Q: How can a binder grip a surface that mixes greasy side chains with a lysine and exposed backbone? That is the problem at this site on ribonuclease VapC.

The target is: MILVDTSVWIDHLRIEDRTLAGLLNSGVVICHPFIIGEIALGSLRNRRRVIDALQGLASLPSVDDATVLSFIEQLGLGGRGIGYVDAHLMTAAAKTAGTTIWTRDRRLRNVAHELSLATPDNLLT

The starting minibinder is: MSEEERERERERLDREIAAVEALREPIFDEMLEVFGELQALKEEAEELGDEGAEYSREQVARMEARYIRKYRAQIDGLNPLLEPLRARRRAL

A model of the two together, with the target as the first chain:
């Protein structure tokens, strides 16, 4: 399963991304409540339809804040330029079998690569 | 199959899925502990001169990369156990 982060979703909502559309049709996209929350805070066209579609996807479970804070501390993620939502996504993916992250944020992508959580480029073509 | 048989099978599958999912917790906790120790080694190395700190950072980074691959293999190794159970559960 591929967790598509907020950066990719926002780009897709502006101009259709053919790679993401293909992944959605293949049923390999997984979402997260915090991604939906971040998208919902943006300026959306067709807001109801977008949120309903995202809520229809399979979702990773949330991880409690104490576990996320331990993950940040033990992996030395402080000062890497990633946000707290990013840390939640990384922790959830790290605990979930068969899950990788696709992001266009360079800082998050670098951390994901270091943790072997980055979606392989051959799955994104 | 009767509805009582379906409900017993649902309960059995839910217990099996939960038991396999619970195996990830000690694996994840060990990963946090190992990386915490490696992070401490990195911090000690930063007290060295530029040349010593660079060498130590490279050694720790190699250890981290090797261990994270082991960790990912352990977590992803649960998927072959989980997916058949989840597929049967969805069919009920």
């Amino acid at each position: 399963m591929i967790l598509v982060d907020t950066s990719v979703w926002i780009d897709h909502l502006r101009i259709e991304d053919r790679t993401l559309a293909g992944l959605l049709n293949s049923g390999v996209v997984i979402c997260h409540p915090f991604i939906i929350g971040e998208i919902a805070l943006g300026s959306l066209r067709n807001r109801r339809r977008v949120i309903d579609a995202l809520q229809g996807l399979a979702s990773l479970p949330s991880v409690d804040d104490a576990t996320v804070l331990s993950f940040i501390e033990q992996l030395g993620l402080g000062g890497r330029g990633i946000g707290y939502v990013d840390a939640h996504l990384m922790t959830a993916a790290a605990k979930t079998a068969g899950t990788t992250i696709w992001t266009r944020d360079r800082r998050l992508r670098n951390v994901a690569h270091e943790l072997s959580l980055a979606t392989p480029d051959n799955l994104l073509t | 199959m009767s509805e009582e048989e379906r409900e017993r099978e649902r309960e059995r599958l839910d217990r099996e899925i939960a038991a396999v999912e619970a195996l990830r917790e000690p694996i994840f906790d060990e990963m946090l502990e190992v990386f915490g120790e490696l992070q401490a080694l990195k911090e000690e190395a930063e007290e060295l001169g530029d040349e010593g700190a660079e060498y130590s950072r490279e050694q720790v980074a190699r250890m981290e990369a090797r261990y994270i691959r082991k960790y990912r293999a352990q977590i992803d190794g649960l998927n072959p156990l989980l997916e058949p159970l989840r597929a049967r559960r969805r069919a009920l």

A: Nonpolar groups need covering, while buried polar groups need partners. The binder's first helix lays F28, M31, L32 and F35 over a patch around target F71 and L75, and pairs E25 with target K95. Its second helix uses Y71, R72 and D76 to hydrogen-bond to the target's backbone. All structures here are computed, and effects on binding are inferred from them rather than measured.

Q: The starting binder is the template, which gives way to any design that improves on it. What do the changes F28D, L32S and I75L do?

A: Predicted affinity falls sharply, and no reliable complex emerges. In the template, F28 lies against target T67, F71, T91 and K95, L32 against target S70, F71 and Q74, and I75 against target A97. Aspartate and serine probably cover the greasy patch poorly.

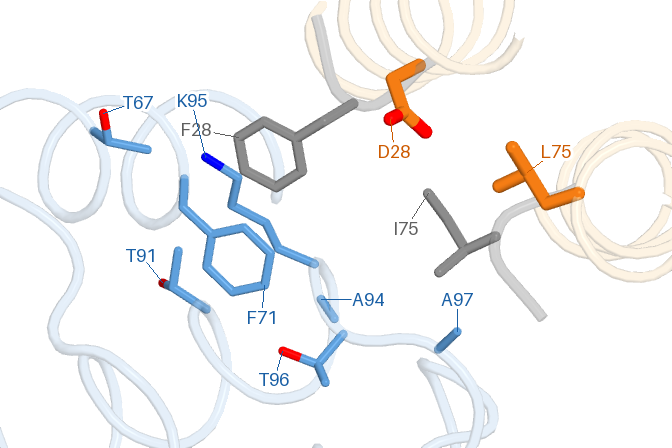
F28D and I75L laid onto the template's pose near target F71, K95 and A97, with old side chains gray, new ones orange and target residues blue. These views use one predicted model apiece and draw its polar contacts as dashes; the description keeps to bonds found in a majority of the models.

Q: And M31K, I68L, R72K and I75L?

A: They are predicted to be highly damaging, leaving the binder's placement uncertain. Lysine puts a charge where M31 meets target F71 and L75. It may also fail to reproduce R72's hydrogen bonds to the backbone of target A93 and A94. The leucines reshape side chains that touch target L115 and A97.

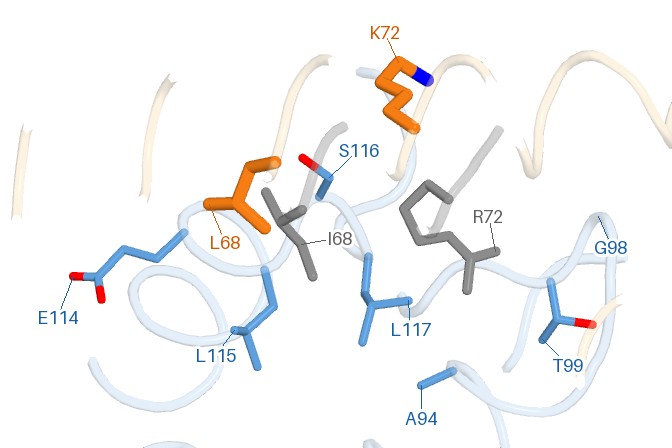
R72K and I68L near target A94, L115 and L117.

Q: What about M31R, L32F, F35H and N79Q?

A: Predicted affinity is far lower, with no trustworthy pose. The first three bring charge, bulk and polarity to the residues covering target F71 and L75, and any of these could spoil the fit. N79 only grazes target A97 in the template.

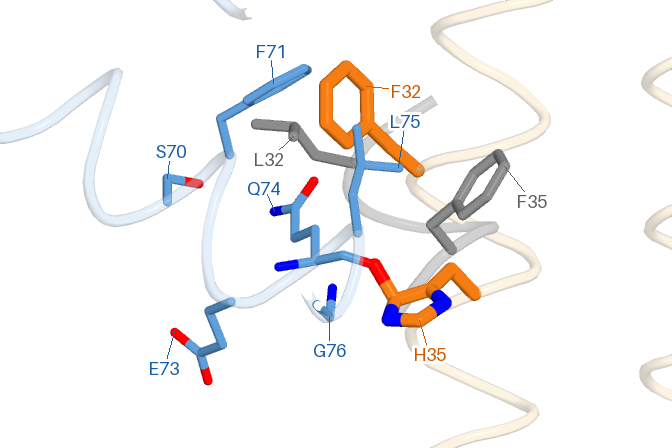
L32F and F35H beside target F71, Q74 and L75.

Q: How do E21F, A40G, I75V and D76N fare?

A: The set is predicted to be strongly deleterious. Yet V75 still touches target A97, N76 keeps the hydrogen bond to target G98's backbone, and positions 21 and 40 have no lasting contact before or after. The contacts do not explain the loss, though glycine may weaken the helix.

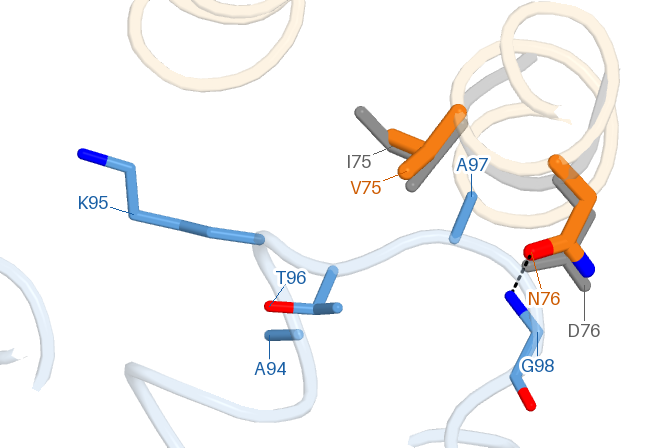
I75V and D76N beside target A97 and G98.

Q: What happens with F28T, G36H, I68V and Y71T?

A: Predicted affinity falls steeply, and the docking is unreliable. Threonine is probably too short to replace F28's broad contact or Y71's hydrogen bond to target A94's backbone. Histidine may crowd the spot where G36 bonds to target Q74, backbone to backbone, and valine shortens the side chain facing target L115.

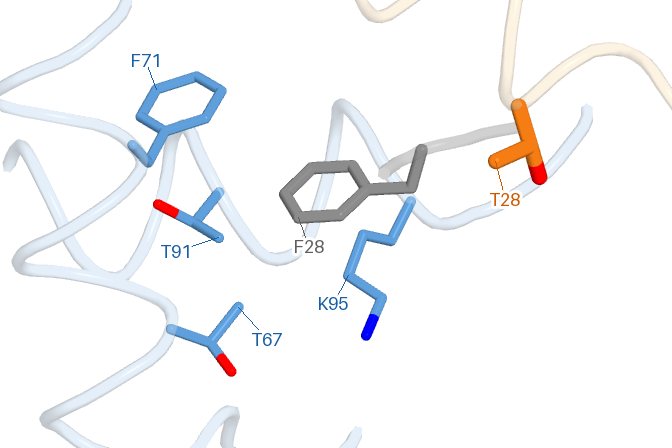
F28T laid onto the template's pose, facing target T67, F71, T91 and K95.

Q: And E25V, R72Q, D76V and N79A?

A: These are predicted to be very harmful, and no dependable complex forms. Valine can make neither E25's salt bridge to target K95 nor D76's side-chain hydrogen bond at target G98, and glutamine lacks R72's reach. Losing so much polar anchoring at once is a plausible cause.

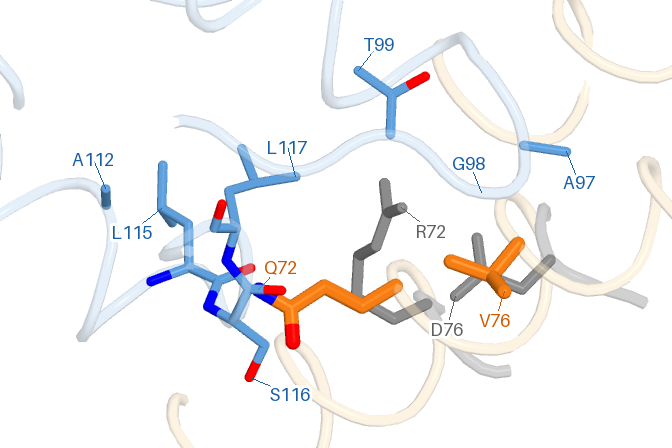
R72Q and D76V laid onto the template's pose near target G98, T99 and L117.

Q: What comes of R24Y, F28T and M31I?

A: Predicted affinity is much lower, without a convincing pose. R24 only brushes target K95, whereas F28 and M31 both cover target F71. F28T again accompanies a large loss, which suggests the ring matters, though the change never appears alone.

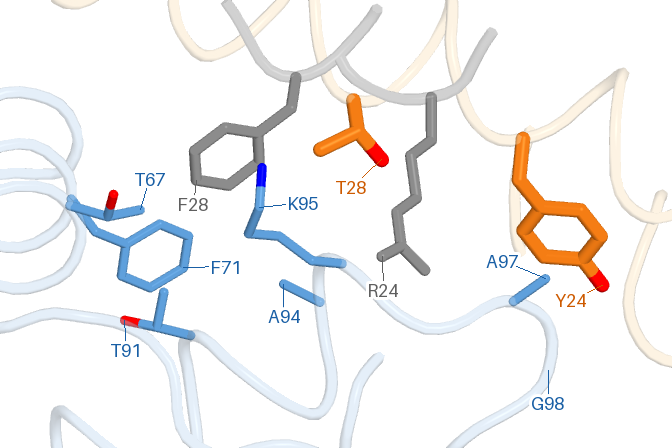
F28T and R24Y near target F71, T91 and K95.

Q: What about F28Y, M31Y and Y71H?

A: Together they are predicted to be severely damaging, and the pose is in doubt. Tyrosine at 31 may be too bulky against target F71 and L75, or histidine too short to reach target A94's backbone. F28Y adds only a hydroxyl, and its share is unclear.

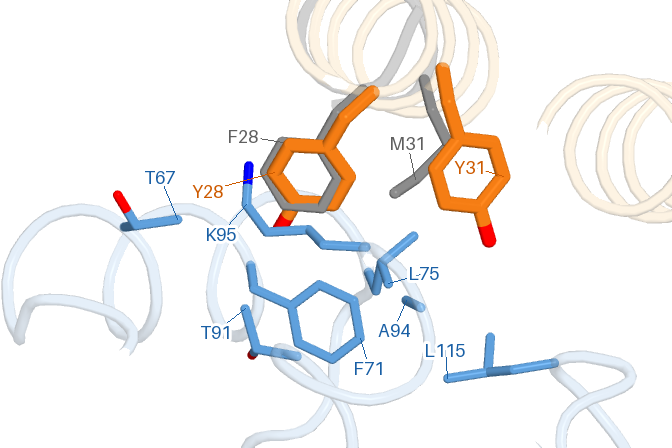
F28Y and M31Y near target T67, F71 and L75.

Q: How about E25K, F35L and D76E?

A: Predicted affinity falls a long way, with no secure placement. E25K turns the partner of target K95 into a like charge, which should repel it. Leucine alters the cover over target L75, and glutamate lengthens the side chain bonded to target G98.

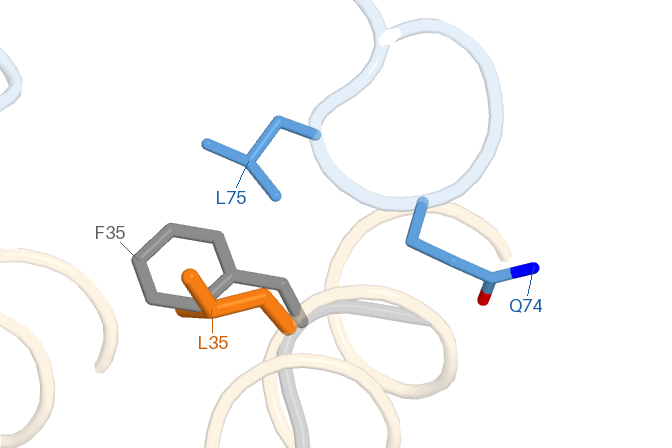
F35L laid onto the template's pose beside target Q74 and L75.

Q: What do E21V, R24G and D76N do?

A: Predicted affinity rises, and this design becomes the template. V21 lightly touches target P61, where E21 had no lasting contact. Glycine gives up R24's faint contact with target K95, perhaps easing repulsion, while N76 keeps the bond to target G98. Elsewhere, I75 shifts from target A97 to K95, F28 leaves target T91, and L32 leaves target S70. D76N also appears in a much poorer design, so it guarantees no gain.

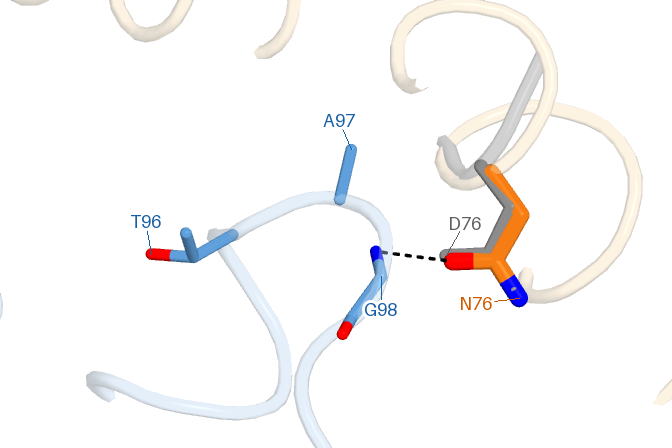
D76N beside target T96, A97 and G98.

Q: On that template, what about F35I, N76I and R86E?

A: The combination is predicted to be highly deleterious. I35 meets target Q74 instead of L75, I76 loses the hydrogen bond to target G98, and E86 hardly reaches target M1, which R86 rests against. The salt bridge to target K95 and R72's bond to target T99's backbone also go. New contacts with target A94 and A97 apparently cannot compensate.

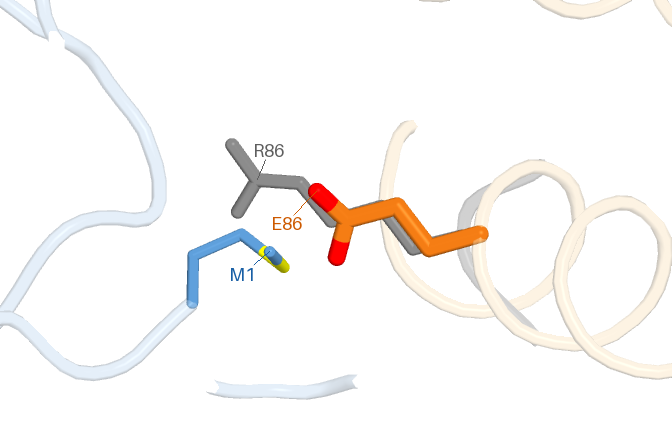
R86E near target M1, with the old binder laid onto the new pose.

Q: And E25N, L32F, I75V and R90E?

A: Predicted affinity is far lower, and the complex is uncertain. Asparagine removes the charge paired with target K95, and valine shortens another contact with that lysine. Phenylalanine may crowd target F71 and Q74, while glutamate cannot donate a hydrogen bond to target G27's backbone as R90 can.

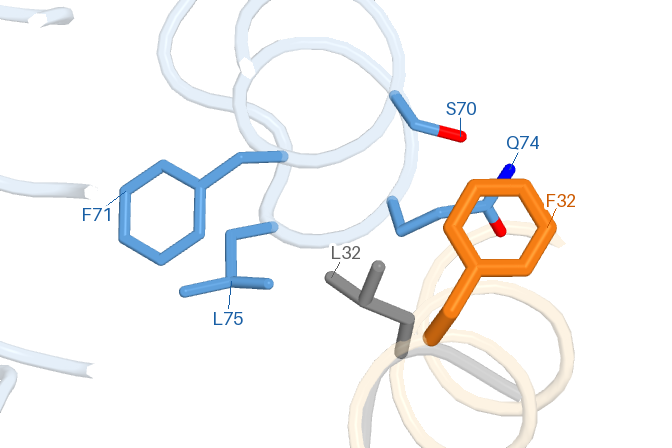
L32F laid onto the template's pose near target S70, F71 and Q74.

Q: What follows from F28Y, R69Y, I75L and R86I?

A: They are predicted to be neutral, so the template stays. Y28 keeps target F71 and K95, trading T67 for A94. L75 extends from target K95 to T96 and A97, and I86 adds target A58 to M1. The first helix gains contact with target P61, but M31 leaves target F71 and L75, and position 69 loses its slight touch on target S116. Gains and losses may cancel, and F28Y and I75L need not be the culprits in earlier designs.

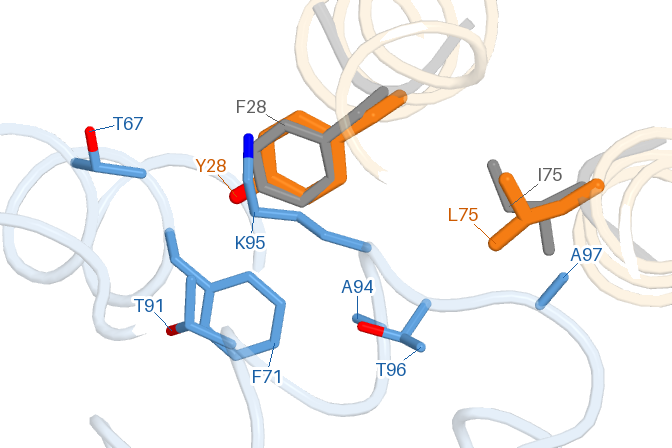
F28Y and I75L near target F71, A94, K95 and A97.

Q: How do A19E, E25D, F35M and E37V turn out?

A: This set is predicted to be beneficial and gives a new template. D25 keeps the salt bridge to target K95, flexible M35 still covers target L75, and positions 19 and 37 stay clear of the target. V21 settles against target P61 and T96, and R72 gains a bond to target A93's backbone, while M31 and I75 lose contacts. A small repositioning may be responsible, but no single change can take the credit.

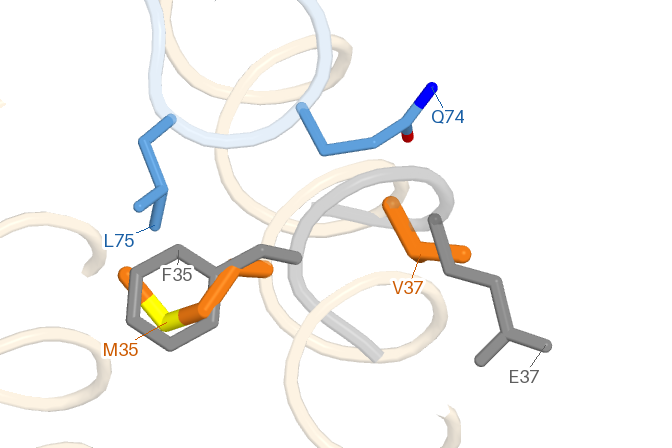
F35M and E37V near target Q74 and L75.

Q: What about E11A, Q74E and R86V?

A: Predicted affinity is higher, and the template now carries these changes too. Binder positions 11 and 74 make no lasting contact either way, and V86 rests against target M1 as the arginine does. Meanwhile I17 gains target P61, V21 gains target K95, and L82 gains target M1. A compact nonpolar residue may let the helix sit closer to that methionine, though its effect is not isolated.

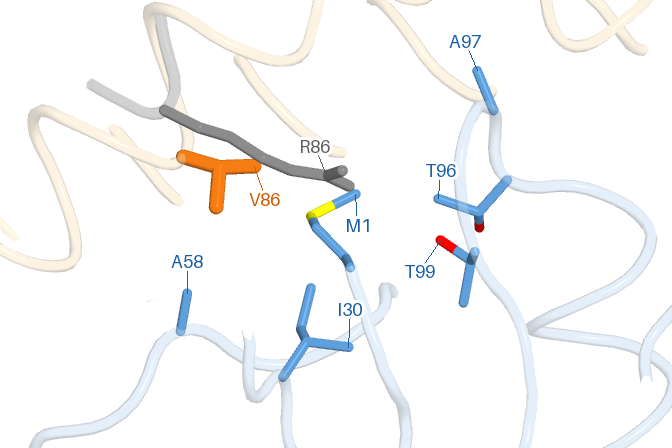
R86V near target M1, A58 and A97.

Q: And R10F, D25V and L82V?

A: Predicted affinity falls heavily, so the template is kept. V25 merely brushes target K95 instead of forming a salt bridge, V82 loses target M1 and A97, and F10 loses R10's faint touch on target G56. I17, A18 and V21 all leave target P61. F28 and M31 gain contacts, but the lost anchors probably matter more.

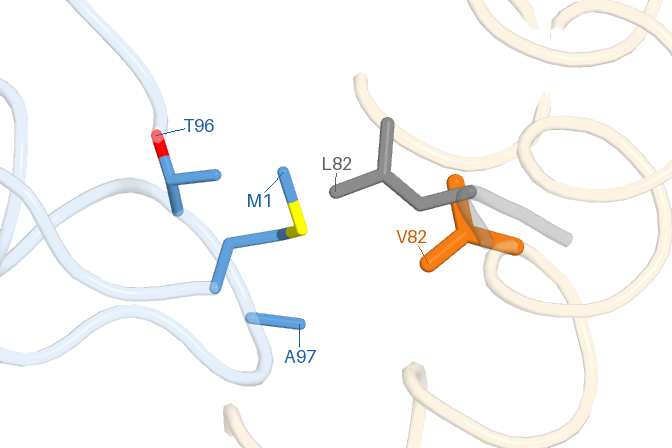
L82V near target M1, T96 and A97.

Q: Which design is best overall?

A: It is the current template, carrying E11A, A19E, E21V, R24G, E25D, F35M, E37V, Q74E, D76N and R86V. Its predicted affinity is far higher than the starting binder's, and its interface is modelled with confidence.

Its sequence is: MSEEERERERARLDREIAEVVALGDPIFDEMLEVMGVLQALKEEAEELGDEGAEYSREQVARMEARYIRKYRAEINGLNPLLEPLVARRRAL

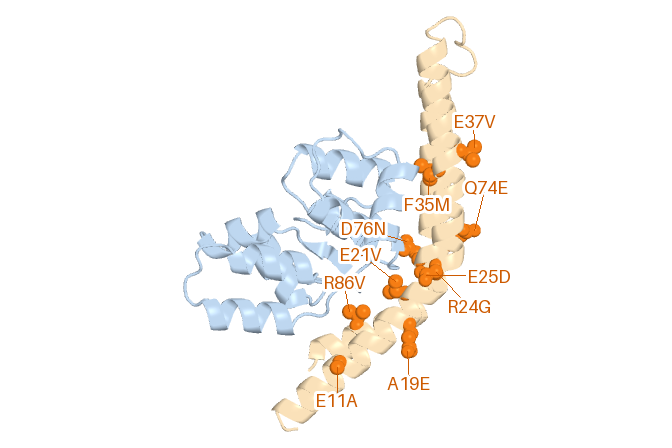
The whole final complex, with the target pale blue, the binder pale orange and side chains that differ from the start as orange spheres.

Q: What does this target want from a binder?

A: On the first helix, the predictions favor an acid at 25 for target K95, an aromatic ring at 28 and leucine at 32 over target F71, and methionine or phenylalanine at 35 for target L75. Small or branched nonpolar residues at 17, 18 and 21 suit target P61.

On the second helix, they favor hydrogen bonds to the target's backbone: Y71 to target A94, R72 to target A93, A94 and T99, and N76 or D76 to target G98. R89 bonds likewise to target Q55 and G56, and R90 to target G27. Nonpolar I68 covers target L115, while I75, L82 and V86 cover target A97 and M1 between them.

Since the changes come in groups, the warnings are inferences. The predictions disfavor a neutral or positive residue at 25, a small polar one at 28, charge at 31, a ring at 32, replacing R72, a greasy side chain at 76 and a shorter one at 82.